# Reading the edits to a minibinder against a bacterial metal-sensitive regulator

The target was a bacterial metal-sensitive transcriptional regulator, and the starting design was a helical minibinder of 88 residues.

Target sequence: MTVSDICASEVYLEEAVERSIRNRLSRIEGQVRGIKRMLAEHQSCDEILIQLAALRNAVNGVAHELLEGHMETCVLESVRSGRGEEAFARLQGALAQYLRHA

Starting design: SQKKAEKEVEKAIKKELKKVDKVDKKFDKGELSHKEMKKHAEKLLNEARDIIKEFDKHGIDDPKILELLKHLIRKTVRLVIKFAKKMQ

The predicted pose of the binder on its target:
Amino acid sequence: MTVSDICASEVYLEEAVERSIRNRLSRIEGQVRGIKRMLAEHQSCDEILIQLAALRNAVNGVAHELLEGHMETCVLESVRSGRGEEAFARLQGALAQYLRHA
Amino acid sequence: SQKKAEKEVEKAIKKELKKVDKVDKKFDKGELSHKEMKKHAEKLLNEARDIIKEFDKHGIDDPKILELLKHLIRKTVRLVIKFAKKMQ
């Protein structure tokens, strides 16, 4: 099994991180329900679009927290098996490419 | 020795955490250009990688030192993601 296989496998998060993500997703469910109510009440397009933008930002926040948590777990697991530098170098390359496209 | 290597790595992590915090503070104040963000990200990632290499080399498994490494990885990755978001 290679380091890439370890880091590409199932997502593993610390319990506190998983709970935080679940709570944030619960709030997003509420935001979705709120937008549906605004539509039913015929609220202005501008106000609904503002809430849709907030929803998009909330989803992005969850994605970034998931990425941070997974990268942390992947590197620590690889360190415990003596392959930490290899795992980190792979993630470093991915991050560098992400920054280069900015 | 193993104990000496552990002390040196612990010291290196604490020093690196201070560097990450300083760069993060400059970012929050709006004091970093896109070029400076890229340079800092590259340097901080390389330095973290060097520290992680010492774990592999010496088989460091002290829970206290591993917890410090966890904090370093978390803060460094978070800062790099913050940079990427700003450059978008």

The binder rested on its second and third helices. Helix 2 lay against target F88, Q92 and L95, with binder R49 forming a salt bridge to target E85. Helix 3 ran from target V79 toward H64 and Y98, pairing its basic side chains with target E14, E68 and E72.

All structures and binding effects here were predicted by computation, not measured. Each candidate was made from, and compared with, the best design so far, called the reference. Edits always name binder residues.

## 1. L45->P

Binder L45, in helix 2, packed against target F88, Q92 and L95. With proline there, computed binding was essentially unchanged, and the edit was not kept. Proline still reached F88 and Q92 but lost L95. It usually strains a helix, so this tolerance was somewhat surprising.

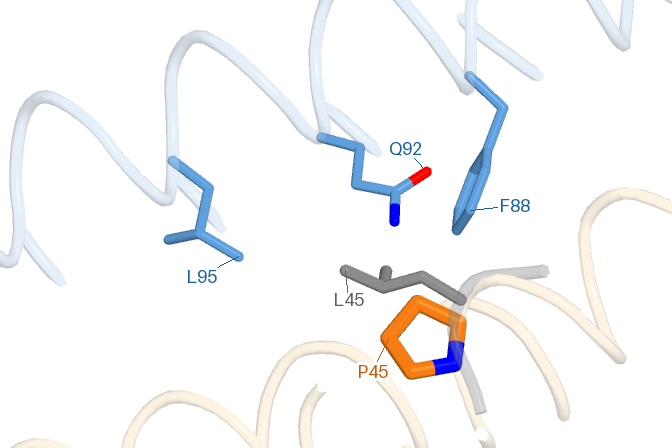
L45->P beside target F88, Q92 and L95, with the old side chain in gray, the new one in orange and target residues in blue. Throughout, dashed lines are the polar contacts of just the one model drawn; the text goes by what most predictions agree on, which may be fewer bonds.

## 2. A48->Y + V77->L

Binder A48 in helix 2 touched target F88, and binder V77 in helix 3 touched target E68. The candidate was far inferior by the score and was dropped. It had no reliable placement on the target. Both edits added bulk to the binding face, so crowding was plausible, though neither could be blamed individually.

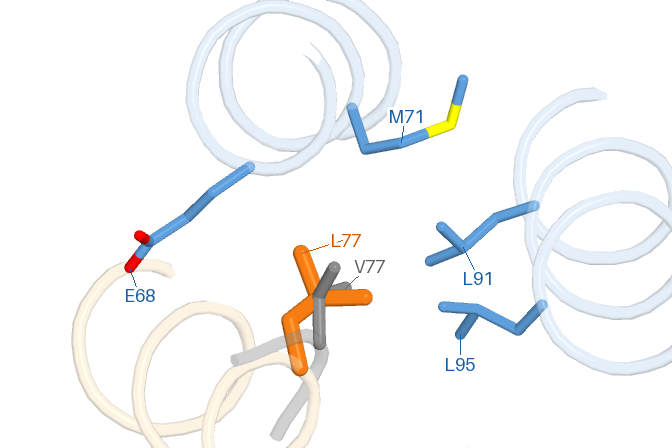
V77->L with target E68, M71, L91 and L95.

## 3. I81->L

In helix 3, binder I81 lay against target H64, L67 and E68. Computed binding went up, and this candidate became the reference. Leucine kept H64 and L67 and exchanged E68 for Y98, while binder K85 lost its contact with H64. Branching farther from the backbone probably let leucine reach the aromatic ring, a better partner for a hydrocarbon than glutamate.

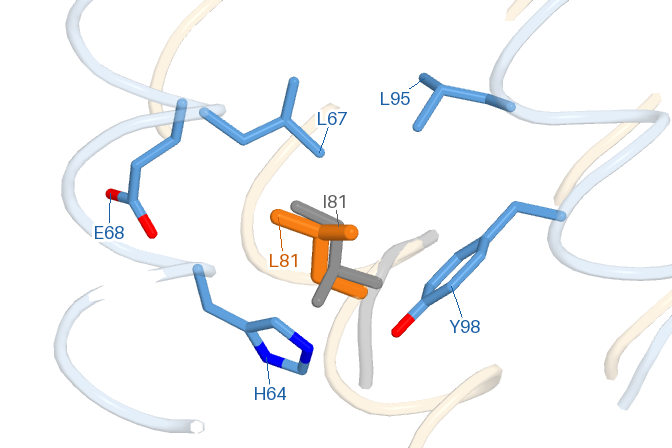
I81->L among target H64, L67, E68, L95 and Y98.

## 4. K64->T

Binder K64, in helix 3, had no lasting contact with the target. The score stayed about level, and the reference stood. Threonine made no steady contact either, which likely explained the indifference.

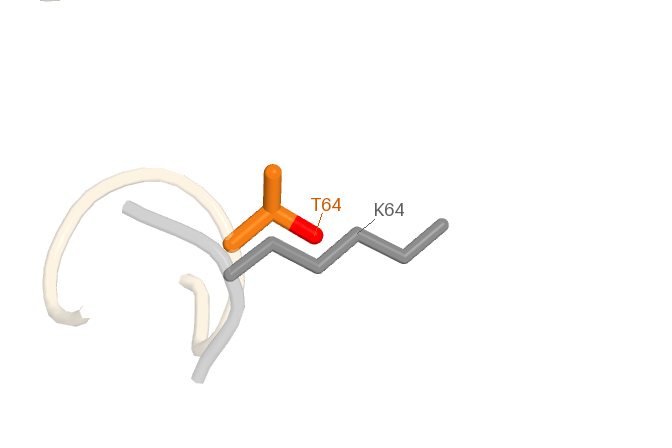
K64->T, with no target residue near enough to draw.

## 5. K11->Q

Binder K11 sat in helix 1, off the interface. Removing its charge made no real difference to computed binding, so the edit was left behind. Glutamine likewise stayed clear of the target.

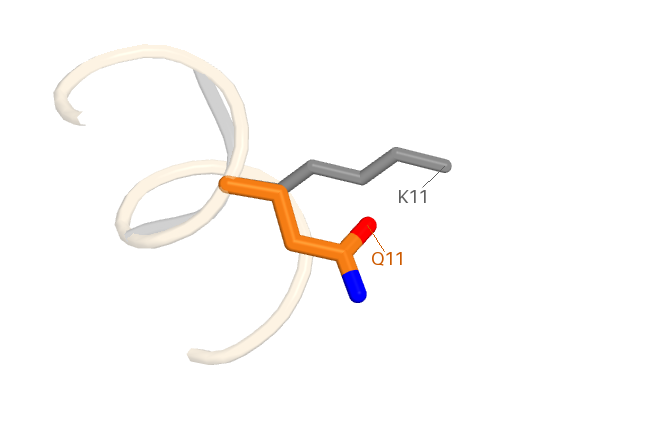
K11->Q, with the target out of range.

## 6. A84->G

Late in helix 3, binder A84 packed against target Y98. The candidate roughly tied with the reference and did not replace it. Glycine only grazed target Y98, L99 and A102, but binder K85 regained target H64 and made a backbone hydrogen bond to Y98. Those gains may have offset the missing methyl group.

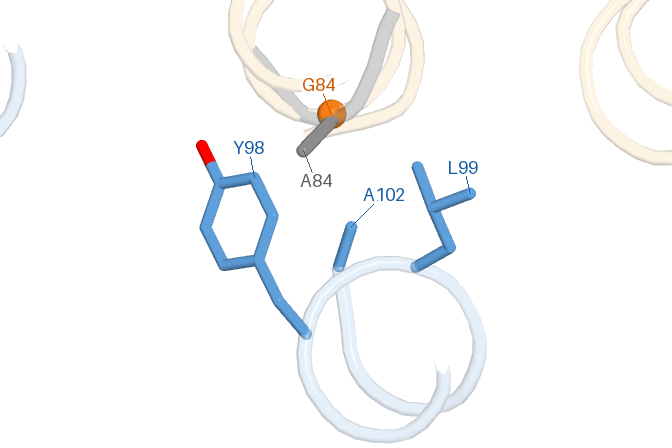
A84->G near target Y98, L99 and A102.

## 7. D56->L

Binder D56, in helix 2, lay against the target loop from G82 to G84 and hydrogen-bonded to the backbone of target G84 and E85. The leucine version was superior by the score and became the reference.

Leucine gave up those bonds and packed against target R80. Binder I73 gained target L76 and F88, and binder R74 gained target M71, while binder K70 lost its salt bridge to target E14. Removing a negative charge near target E85 may have helped, as may the repacking of helix 3.

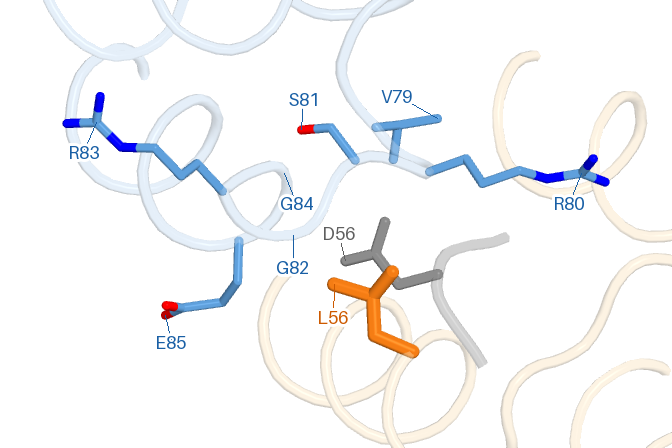
D56->L beside the target stretch from V79 to E85.

## 8. R49->D + Q88->Y

Binder R49 in helix 2 bridged to target E85, hydrogen-bonded to Q92 and packed against F88 and A89. The binder's terminal Q88 touched target N60 and A102 and hydrogen-bonded to Y98. Computed binding fell sharply, and the pair was discarded.

No trustworthy bound arrangement emerged. Aspartate would replace attraction to E85 with repulsion, making it a natural suspect, but the tyrosine could also have contributed.

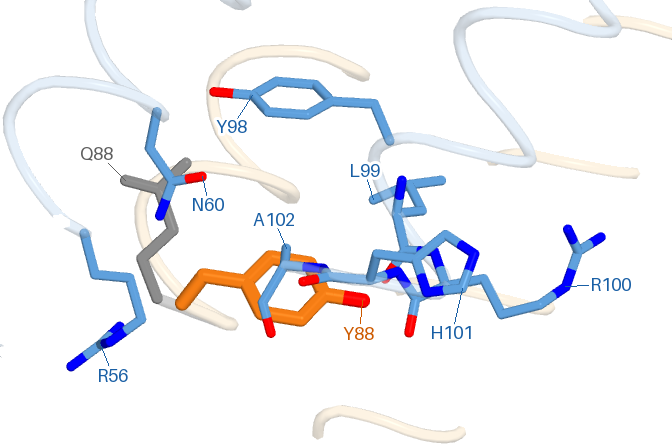
Q88->Y laid onto the earlier design's pose, near target N60, Y98 and A102.

## 9. K70->E + A84->G

Both positions were in helix 3, where binder K70 now touched target L76 and V79, and binder A84 touched target Y98. Together the edits raised computed binding, and both entered the reference.

Glutamate kept L76 and formed a salt bridge with target R80, while glycine again only brushed the target's end. The gain came even though binder R74 now sat near the similarly charged R80 and binder R49 lost its hydrogen bond to target Q92. Since A84->G alone had been neutral on an earlier reference, the charge reversal was the likelier cause.

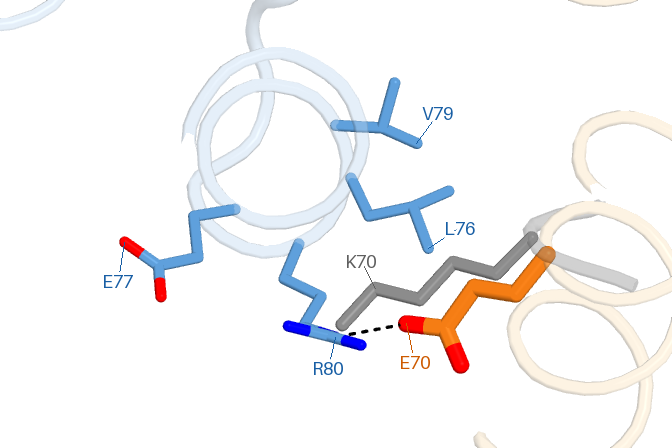
K70->E with target L76, E77, V79 and R80.

## 10. R78->T + G84->W

In helix 3, binder R78 formed salt bridges with target E68 and E72, while binder G84 made only glancing contact with target Y98, L99 and A102. This candidate proved far inferior by the score and was set aside.

Threonine lost both bridges and scarcely reached target M71. Tryptophan packed against target A63, H64 and Y98, and binder L81 lost Y98. Either the missing charge pairs or the intruding ring could have been responsible.

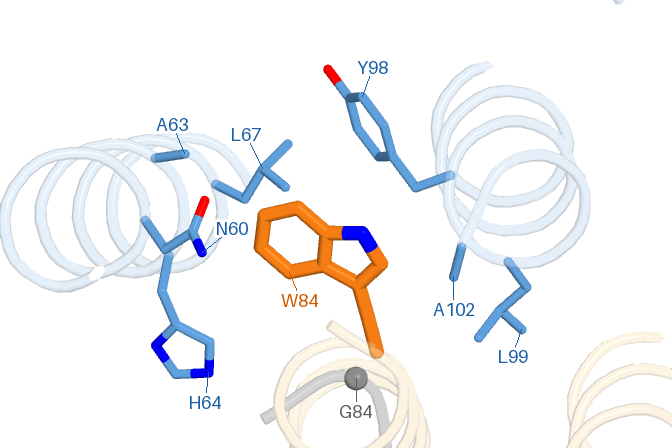
G84->W among target A63, H64, L67 and Y98.

## 11. S33->T

Binder S33 lay in a loop with no steady target contact. Computed binding held roughly constant, and serine was retained. Threonine's extra methyl group found no partner on the target.

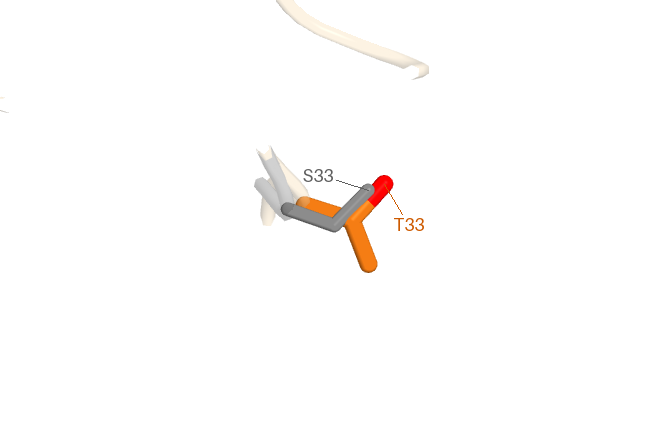
S33->T, with no target residue close by.

## 12. I73->L

Binder I73, in helix 3, nestled against target M71, L76 and F88. Computed binding went down, so isoleucine stayed. Leucine kept F88 but exchanged M71 and L76 for V75, and binder R74 also lost L76. The swap that had helped at binder position 81 apparently fitted this patch less well, suggesting that shape mattered as well as hydrophobicity.

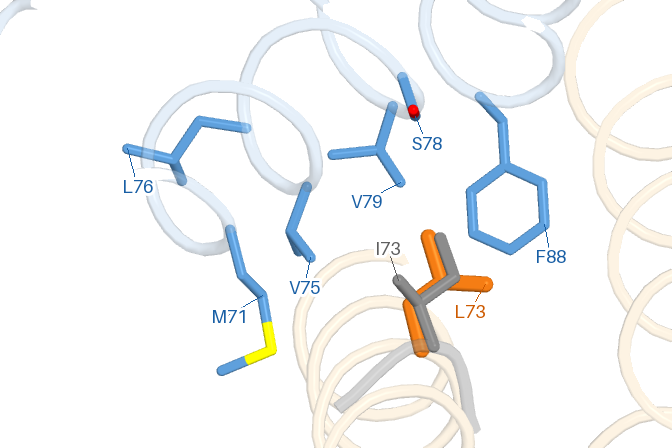
I73->L with target M71, V75, L76 and F88.

## 13. E31->L

Binder E31 was a loop residue that did not engage the target. The score barely moved, and the edit was not adopted. Leucine also stayed unengaged, so the added hydrophobic surface had nothing on the target to cover.

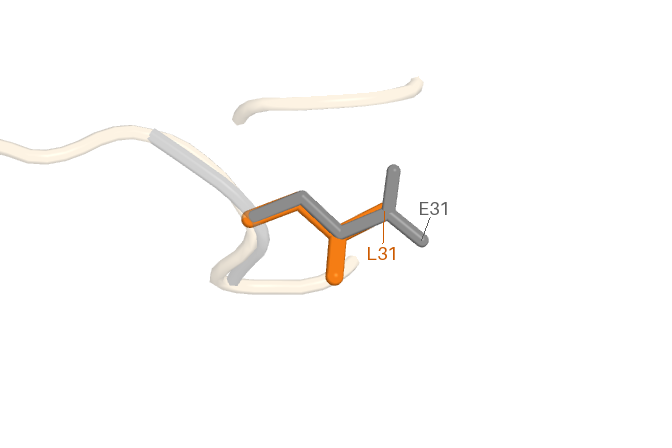
E31->L, too far from the target for any of its residues to appear.

## 14. A48->L

Binder A48 in helix 2 still rested on target F88. By the score, the candidate was comparable to the reference, which remained in place. Leucine touched the same ring, but binder I73 lost it, so one contact may simply have displaced another.

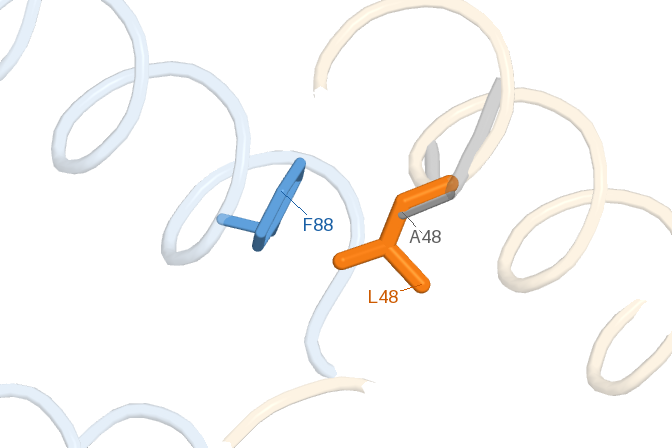
A48->L against target F88.

## 15. L56->N

Binder L56 in helix 2 now lay against target G82, R83 and E85. Asparagine left computed binding about where it was and was not carried forward. It kept G82 and hydrogen-bonded to the backbone of target V79 and G84, while binder K53 lost a salt bridge to E85.

Because a polar residue matched leucine, the earlier gain here probably owed more to removing aspartate's charge than to adding hydrophobicity.

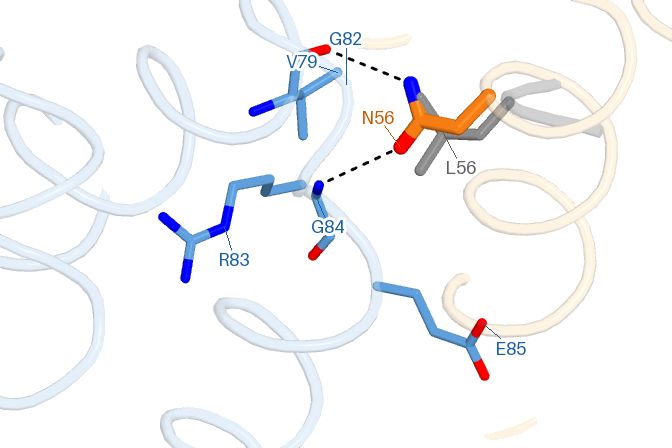
L56->N beside target V79, G82, R83, G84 and E85.

## 16. L45->W

Binder L45 in helix 2 packed against target Q92 and L95. With tryptophan, computed binding dropped steeply, and the reference was kept. No convincing complex was predicted. Given that the smaller proline had been tolerated, the large ring probably could not fit against this target helix.

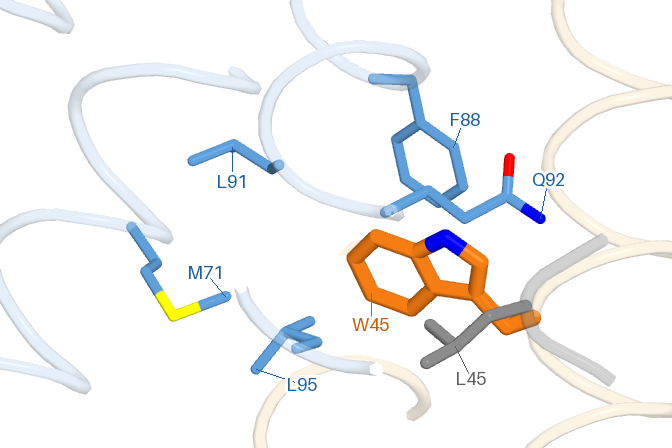
L45->W with target M71, F88, L91, Q92 and L95.

## The final design

Candidate 9 was the best overall, carrying D56->L + K70->E + I81->L + A84->G. It was far superior to the start by the score, and its interface was predicted with confidence.

Final sequence: SQKKAEKEVEKAIKKELKKVDKVDKKFDKGELSHKEMKKHAEKLLNEARDIIKEFLKHGIDDPKILELLEHLIRKTVRLVLKFGKKMQ

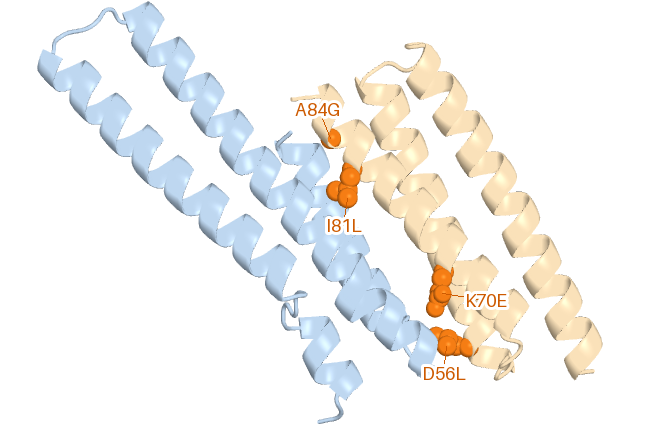
The final complex, with the target in pale blue, the binder in pale orange and side chains that differ from the start as orange spheres.

## What this target wanted from a binder

The predictions favored a closely fitted hydrophobic center. Binder L45, A48, I52, I73, V77 and V80 covered target M71, L76, F88, L91, L95 and L99, and binder L81 extended that patch to target L67 and Y98. Isoleucine was preferred at binder position 73 and leucine at 81.

Around that center, the favored design matched charges: binder R49 and K53 with target E85, binder R74 with target E72, binder R78 with target E68 and E72, and binder E70 with target R80. Binder position 56 did best uncharged, with leucine or asparagine, and alanine or glycine served at binder position 84.

The predictions argued against tryptophan at binder position 45. They also urged caution with aromatics at binder positions 48, 84 and 88, leucine at 77, and loss of the arginines at 49 and 78, although those edits were tested only in pairs. Edits away from the interface left computed binding essentially unchanged.